User: The target is the bacterial crossover junction endodeoxyribonuclease RuvC: MIILGFDPGLTNTGYAVLKKELNQISLIESGLVKPKKGKALSARLFTIFSETSKLIEIFSPNLIVVENVFYGKNVQSAIKLGQAKASIMLSAEKYNIDLVDYSPREIKQSIVGNGSASKEQVAFMVKKIFKLKDEALKSTDVSDAIAVAWCGANRKIK

The starting binder is a nanobody, numbered sequentially: QVQLVESGGGLVQAGGSLRLSCAASGNIFSRYVMGWYRQTPGSQRELVATIYSGNTNYAGNTNYVDSVKGRFTISGDNAKNTVYLQMSSLKPEDTAVYYCNLKPFEPNPITLYNYWGQGTQVTVSS

This is the structural model for those sequences.
Amino acid sequence: MIILGFDPGLTNTGYAVLKKELNQISLIESGLVKPKKGKALSARLFTIFSETSKLIEIFSPNLIVVENVFYGKNVQSAIKLGQAKASIMLSAEKYNIDLVDYSPREIKQSIVGNGSASKEQVAFMVKKIFKLKDEALKSTDVSDAIAVAWCGANRKIK
Amino acid sequence: QVQLVESGGGLVQAGGSLRLSCAASGNIFSRYVMGWYRQTPGSQRELVATIYSGNTNYAGNTNYVDSVKGRFTISGDNAKNTVYLQMSSLKPEDTAVYYCNLKPFEPNPITLYNYWGQGTQVTVSS
């Protein structure tokens, strides 16, 4: 089972590719989608959609997992994150790939065991689980995306 | 440019075995997914198995469609840029044209090129 996880963002969208076998979860690939700064919002969203579509064609995932948008202190940021998430959802629908989302709290609970965990605690657990060297994760957006995919890989069946 | 040459198809009795080969030549990428797809008349091309040849931290990954798990094994010979599909316990529903595919993986921006072979027929008689 191949799981593709996303941490949506207009500046950086993190992605991770996991393989789940009955008793093991392996990290296959991870990285960032980086829409060009200074481009129109529609062009940046199309980049997220296009790059997501390429990842689907390359890795043939069975499941796409996305962090849900949470309204916090800034409505404009929440709207923009929702738009980035929608670009991923459209790509998943284009390829008929099942998609699930999880709250930040659910993701943190899954990987750290604490729904209020810090980004640093998430990154630490990702490094420990996948036995990664410190330099392997250059951005918390990547470790966040790995945690999103991990949450989906460990979910109870339907 | 990449060229893919398939071989090893043919007619086989149900319960039998075949081994498909796909040799890649030309400008070989450092990271790529190679695999096998199959198609019956009137149907869409279906993924069978893939093998990722790439990231040294995560290399050696295989993926299979559920209907072939435990019966088919994909393997690679990186020195020859060749992948093999060992098919065992073949069933009549495995009858199809089998296509080799290579997808380069280039991060940032993500590359999308698909290279296809010409196909090789596999026929499983009951």
């Amino acid at each position: 089972m191949i799981i593709l996880g996303f941490d949506p963002g207009l500046t950086n969208t993190g992605y991770a590719v996991l393989k789940k076998e009955l008793n093991q979860i392996s990290l296959i690939e991870s990285g960032l989608v980086k829409p060009k700064k200074g481009k129109a919002l529609s062009a940046r969203l199309f980049t997220i959609f296009s790059e997501t579509s390429k990842l689907i064609e390359i890795f043939s995932p069975n499941l796409i997992v996305v962090e849900n948008v949470f309204y916090g202190k800034n409505v404009q940021s929440a709207i923009k994150l929702g738009q980035a998430k929608a670009s991923i959802m459209l790509s998943a629908e284009k390829y008929n790939i099942d998609l699930v989302d999880y709250s930040p709290r659910e993701i943190k609970q899954s990987i750290v065991g604490n729904g209020s965990a810090s980004k640093e605690q998430v990154a630490f657990m990702v490094k420990k689980i996948f036995k990664l060297k410190d330099e392997a994760l250059k951005s918390t957006d990547v470790s966040d995306a790995i945690a999103v995919a991990w949450c989906g890989a460990n979910r109870k069946i339907k | 440019q990449v060229q893919l040459v398939e071989s090893g198809g043919g007619l086989v009795q149900a319960g039998g075995s075949l081994r498909l080969s796909c040799a890649a030549s030309g400008n070989i990428f450092s990271r790529y997914v190679m695999g096998w797809y199959r198609q019956t008349p009137g149907s869409q091309r279906e993924l069978v198995a893939t093998i990722y040849s790439g990231n040294t931290n995560y290399a050696g990954n295989t993926n299979y469609v559920d209907s072939v798990k435990g019966r088919f094994t994909i393997s690679g010979d990186n020195a020859k840029n060749t992948v093999y599909l060992q098919m065992s316990s073949l069933k009549p529903e495995d009858t199809a044209v089998y296509y080799c595919n290579l997808k380069p993986f280039e991060p940032n921006p993500i590359t999308l090129y698909n290279y296809w072979g010409q196909g090789t027929q596999v026929t499983v008689s009951s």

Where does it sit?

Reply: It covers a target helix bearing E51, K54, L55, E57, I58 and F59, and neighboring strands bearing I2, Y15, K19, L27, I28 and E29. All structures and binding outcomes here are computed, not measured.

User: What does Y58S+L112Y do?

Reply: In CDR2, Y58 rests on target L27, I28 and E29; in CDR3, L112 meets target K54 and E57. The mutant is predicted to strengthen binding greatly and becomes the baseline. S58 makes no lasting contact, while Y112 keeps leucine's partners, reaches I58 and hydrogen-bonds to E57. Binder V33 also gains target F59. Tyrosine's broad ring and hydroxyl plausibly suit this partly charged helix, though either substitution could contribute.

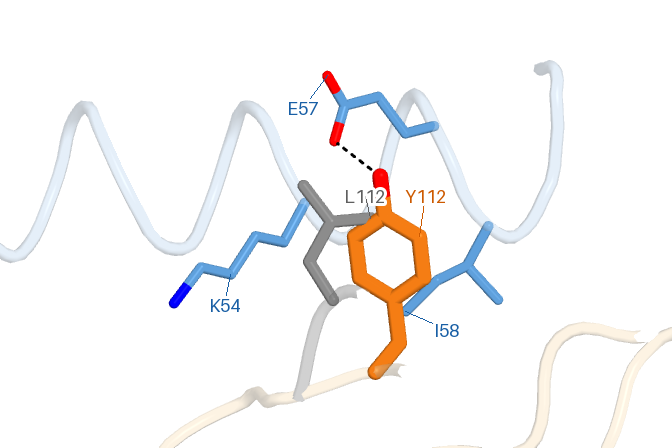
L112Y beside target K54, E57 and I58, with the old side chain gray, the new one orange and target residues blue. In every panel, a dashed line is a polar contact in that particular model; the text goes by what most predictions agree on, which may be fewer bonds.

User: And Y52D+N108Y?

Reply: In CDR2, Y52 contacts target I28, E29 and F59, hydrogen-bonding to E29 and the I28 backbone. N108, in CDR3, grazes target L32. The pair is expected to hurt badly, leaving no reliable placement. Aspartate probably sacrifices hydrophobic contact and repels E29.

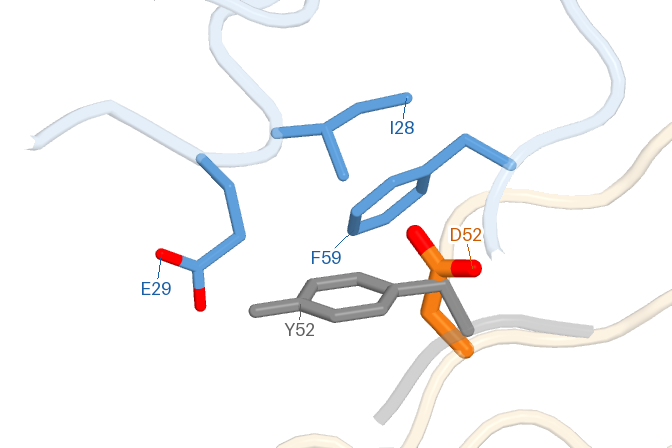
Y52D overlaid on the earlier pose, with target I28, E29 and F59.

User: What about Y52A+F105H+N108W+Y112L?

Reply: Besides changing Y52 and N108, this replaces CDR3's F105, which lies against target E29, I58 and F59, and Y112 on the helix. Binding is predicted to weaken sharply, and the pose is uncertain. Shrinking or altering several interface rings together may leave I58 and F59 poorly covered.

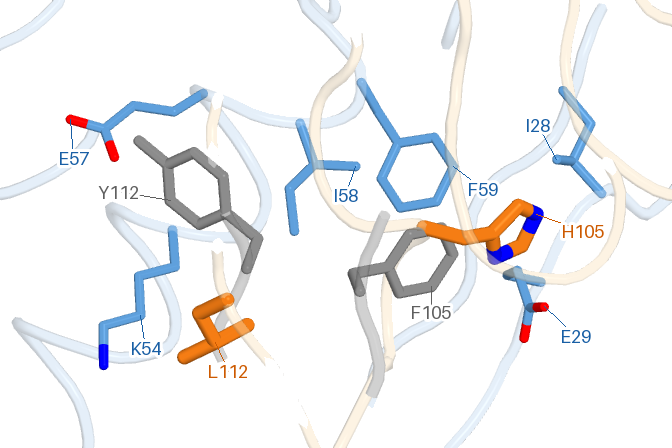
Y112L and F105H overlaid on the earlier pose, with target I28, E29, K54, E57, I58 and F59.

User: How does N108T+P109L fare?

Reply: These CDR3 residues only brush target L32 and E51, respectively. The mutant is predicted to be very harmful, with no dependable pose. Such light contacts don't explain that; proline's rigidity or asparagine's backbone preferences may shape the loop.

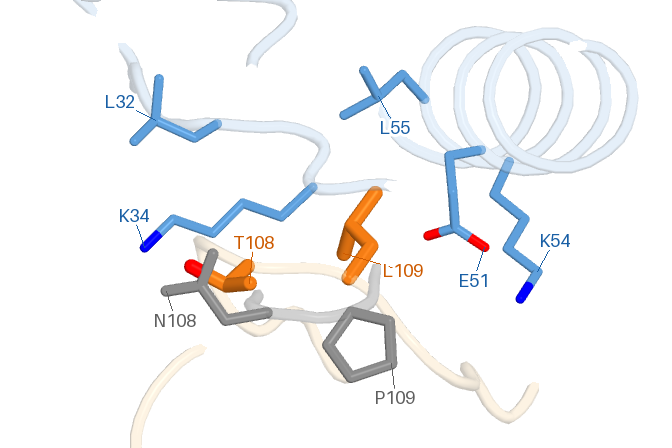
N108T and P109L near target L32, K34, E51, K54 and L55.

User: And F105I+T111D?

Reply: F105 covers target E29, I58 and F59, while T111 skims target K54. This is expected to hurt considerably, and no clear binding arrangement emerges. Branched isoleucine may fit worse than a flat ring, though aspartate could also disturb CDR3.

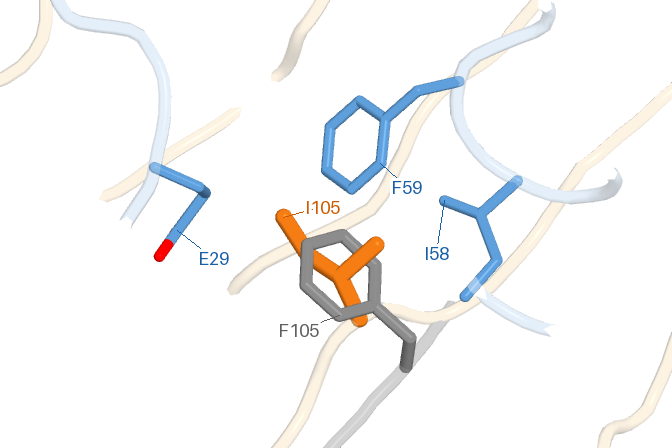
F105I overlaid on the earlier pose, with target E29, I58 and F59.

User: What happens with Y52N+I110N?

Reply: Y52 spans target I28, E29 and F59. In CDR3, I110 nestles among target Y15, E51, K54 and L55, with backbone hydrogen bonds to E51 and K54. The mutant is predicted to weaken binding severely and cannot be placed with confidence. Small, polar asparagine is probably a poor replacement on these hydrophobic patches.

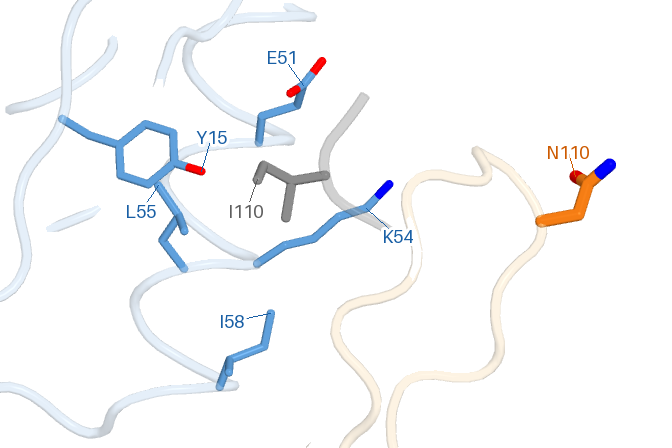
I110N overlaid on the earlier pose, with target Y15, E51, K54, L55 and I58.

User: What about F29Y+F105Y?

Reply: Binder F29, in CDR1, has no persistent target contact; F105 meets target E29, I58 and F59. The pair is predicted to be helpful and becomes the baseline. Y29 stays off the interface, while Y105 retains I58 and F59 and hydrogen-bonds to E29. Binder Y52 loses its own bond to E29 but gains target I2, binder N55 bonds to E29 through the backbone, and binder T56 reaches target L27. Adding a hydroxyl while keeping the ring at 105 is the likelier explanation, though it isn't isolated.

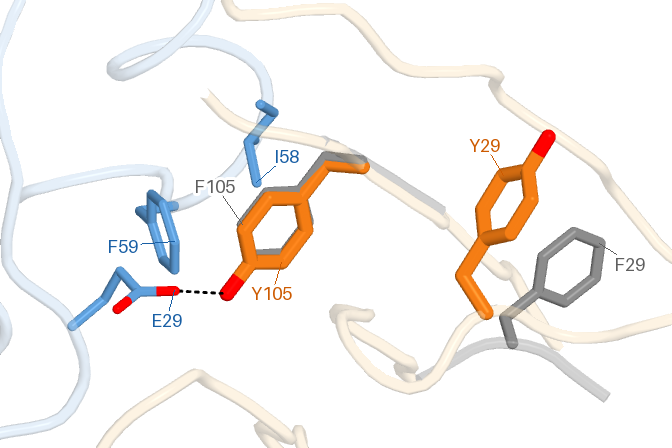
F105Y and F29Y, with target E29, I58 and F59.

User: And S30K+Y105F+N108E+Y112L?

Reply: S30, in CDR1, is off the interface, and N108 grazes target L32. Y105 and Y112 hydrogen-bond to target E29 and E57. A large weakening is predicted, with no trustworthy pose. Losing both hydroxyls may contribute, but the starting design docks without them, so the other substitutions may matter too.

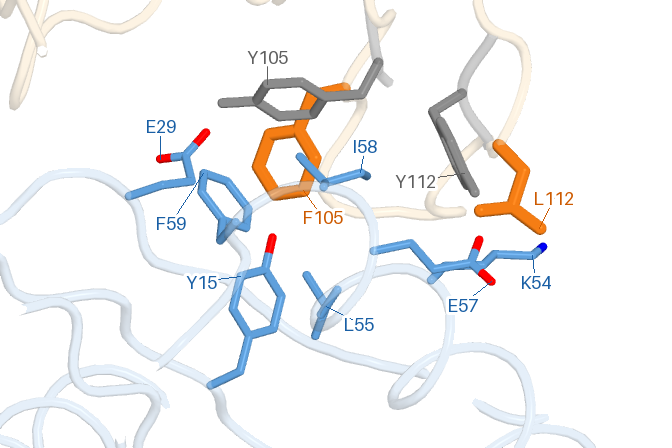
Y105F and Y112L, with target Y15, E29, K54, L55, E57, I58 and F59.

User: How about N108L+P109R?

Reply: Both old residues sit at the fringe, near target L32 and E51. The mutant is expected to hurt greatly, leaving its placement unresolved. Arginine could in principle pair with E51, but as with N108T+P109L, altered loop shape may dominate.

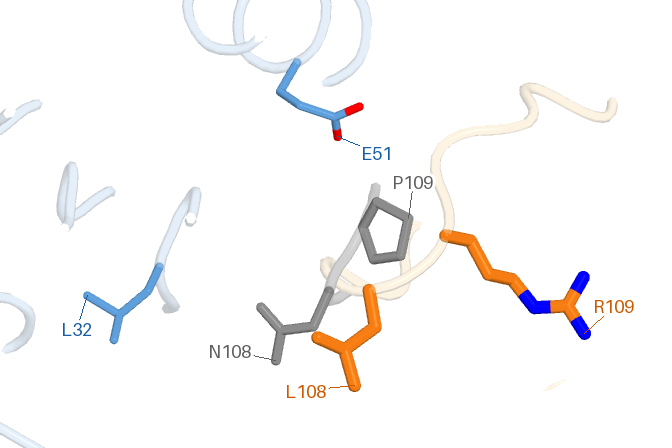
N108L and P109R near target L32 and E51.

User: What does A59V+Y105H do?

Reply: Binder A59, in CDR2, makes no lasting contact, whereas Y105 bonds to target E29 and covers I58 and F59. This is predicted to be highly harmful, and no convincing complex forms. Histidine's smaller, more polar ring may fill the site poorly, although valine could also distort CDR2.

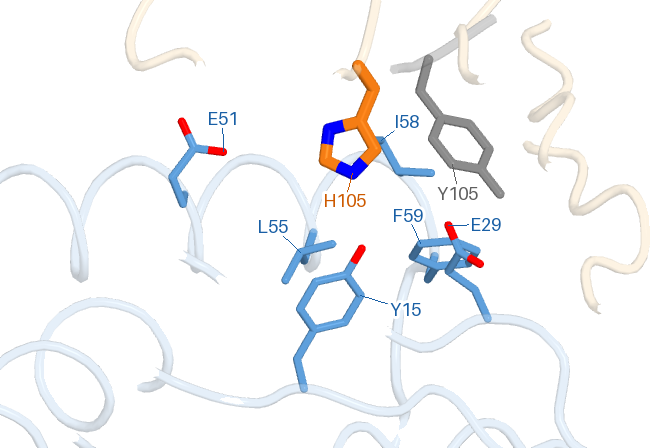
Y105H, with target Y15, E29, E51, L55, I58 and F59.

User: And Y52S+K103G+Y105L+I110F?

Reply: Y52 now touches target I2, I28 and F59, and CDR3's K103 leans on target E57 and I58. Y105 sits by target E29, I58 and F59, and I110 by Y15 and L55. Binding is predicted to weaken drastically, without a settled pose. Lost side-chain contact or crowding by phenylalanine could each be responsible.

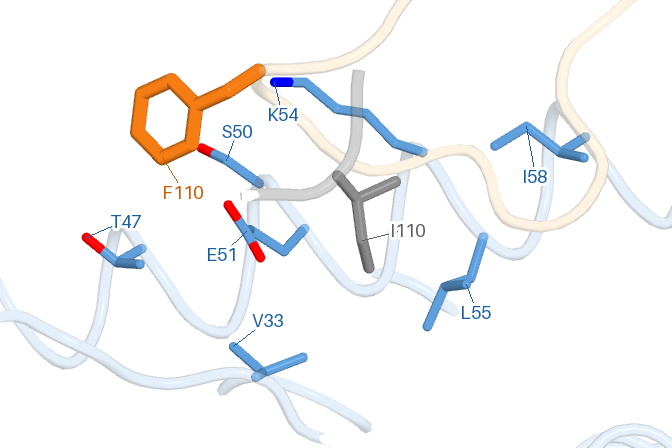
I110F overlaid on the earlier pose, with target V33, T47, S50, E51, K54, L55 and I58.

User: What about S30K+N55G+P104S+Y113D?

Reply: Of these, only N55 in CDR2 steadily engages the target, through a backbone hydrogen bond to E29. The mutant is expected to help and becomes the baseline. G55 keeps that bond, and the other new residues stay off the interface. Binder V33 loses target I58, and binder T56 loses its hold on target L27 and I28. The contacts don't explain the gain; the loops may simply settle more easily.

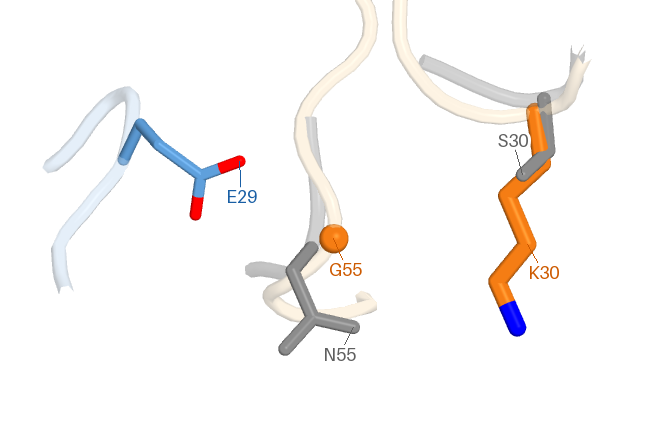
N55G and S30K, with target E29.

User: How does G55N+Y105W+N108G+Y112L fare?

Reply: G55 and Y105 bond to target E29, Y112 bonds to target E57, and N108 now brushes target K34. The combination is predicted to be very harmful. N55 and G108 make no steady contact. W105 covers E29, I58 and F59 without the hydrogen bond, L112 keeps only I58, and binder I110 trades target Y15 for K54. Losing the bonds to both glutamates probably outweighs the remaining packing.

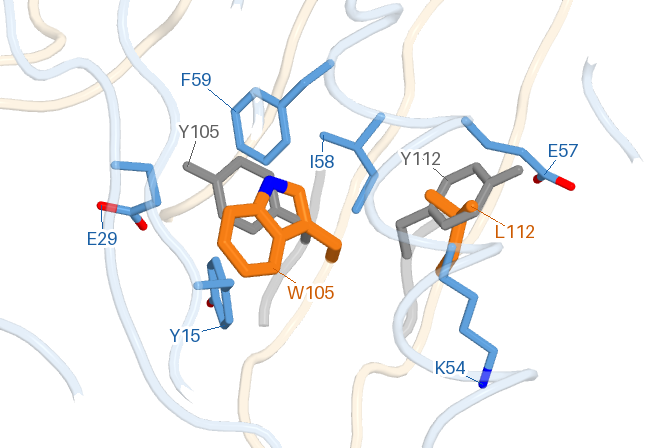
Y105W and Y112L, with target Y15, E29, K54, E57, I58 and F59.

User: And V33L+G55Y+Y105V+T111E?

Reply: In CDR1, V33 touches target F59. G55 and Y105 bond to target E29, Y105 also covers I58 and F59, and T111 skims target K54. This is expected to hurt substantially. Y55 gains target L27 and a backbone bond with I28, and E111 forms a salt bridge with K54. However, V105 keeps only I58, L33 loses F59, and binder K103 leaves the helix. The new peripheral contacts apparently cannot replace the central ones.

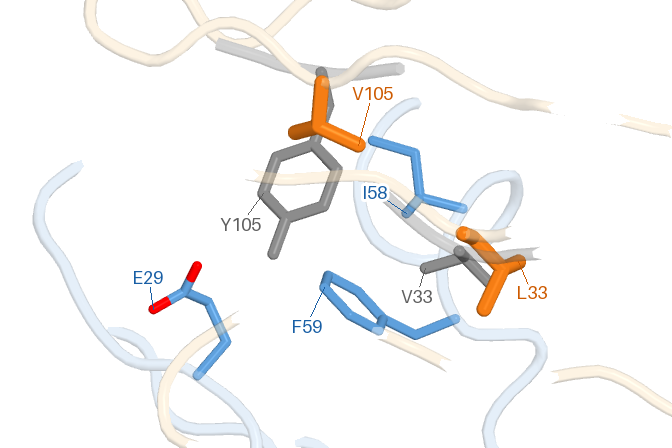
Y105V and V33L, with target E29, I58 and F59.

User: What about G55D+T56A+P109D+I110N?

Reply: G55 bonds to target E29, T56 grazes target L27 to E29, P109 brushes target E51, and I110 contacts target Y15, E51 and L55. The mutant is predicted to weaken binding markedly. D55 and A56 lose contact, D109 still only brushes E51, and N110 merely skims E51 and K54. Likely causes are the lost hydrophobic anchor and the aspartates placed near target glutamates.

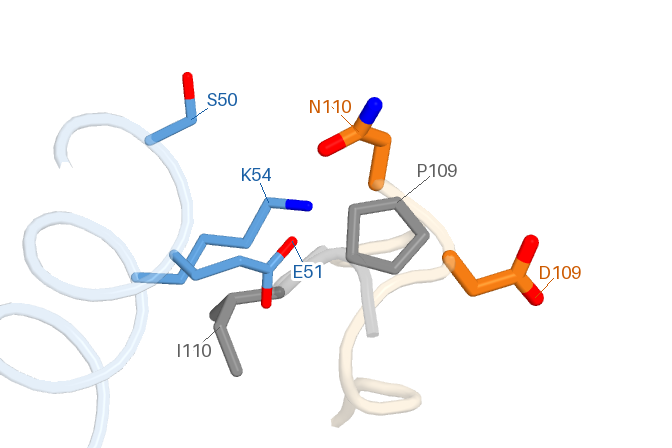
I110N and P109D, with the old binder overlaid on the new pose beside target S50, E51 and K54.

User: Which design is best overall, and what does this target want?

Reply: The best carries F29Y+S30K+N55G+Y58S+P104S+F105Y+L112Y+Y113D. It has a confidently modelled interface and is predicted to bind far more strongly than the start.

Its sequence is: QVQLVESGGGLVQAGGSLRLSCAASGNIYKRYVMGWYRQTPGSQRELVATIYSGGTNSAGNTNYVDSVKGRFTISGDNAKNTVYLQMSSLKPEDTAVYYCNLKSYEPNPITYDNYWGQGTQVTVSS

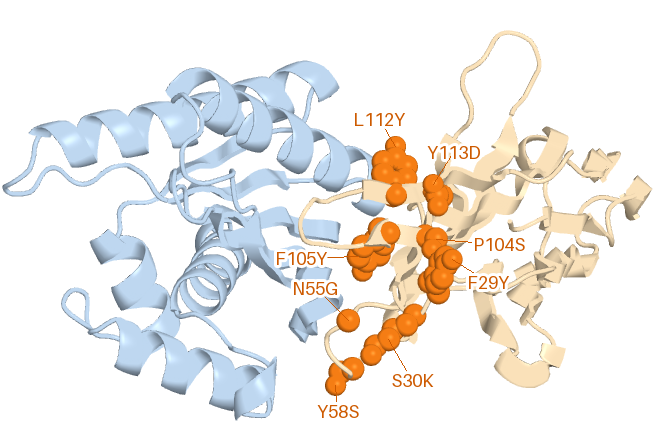
The final complex, with the target pale blue, the binder pale orange and side chains that differ from the start as orange spheres.

The predictions favor covering target I58 and F59 while hydrogen-bonding to the flanking glutamates. Tyrosines at binder 105 and 112 do both, reaching target E29 and E57 respectively. Binder 52 suits an aromatic ring against target I28 and F59, and binder 110 an aliphatic side chain against target Y15 and L55. Binder V33, K103 and the G55 backbone support these contacts, while framework residues 61 to 63 meet the target's strands.

The predictions disfavor small polar residues at binder 52 or 110, replacing tyrosine at 105 or 112, and altering N108 or P109 despite their light contact. Because every substitution comes in a combination, these preferences remain inferences.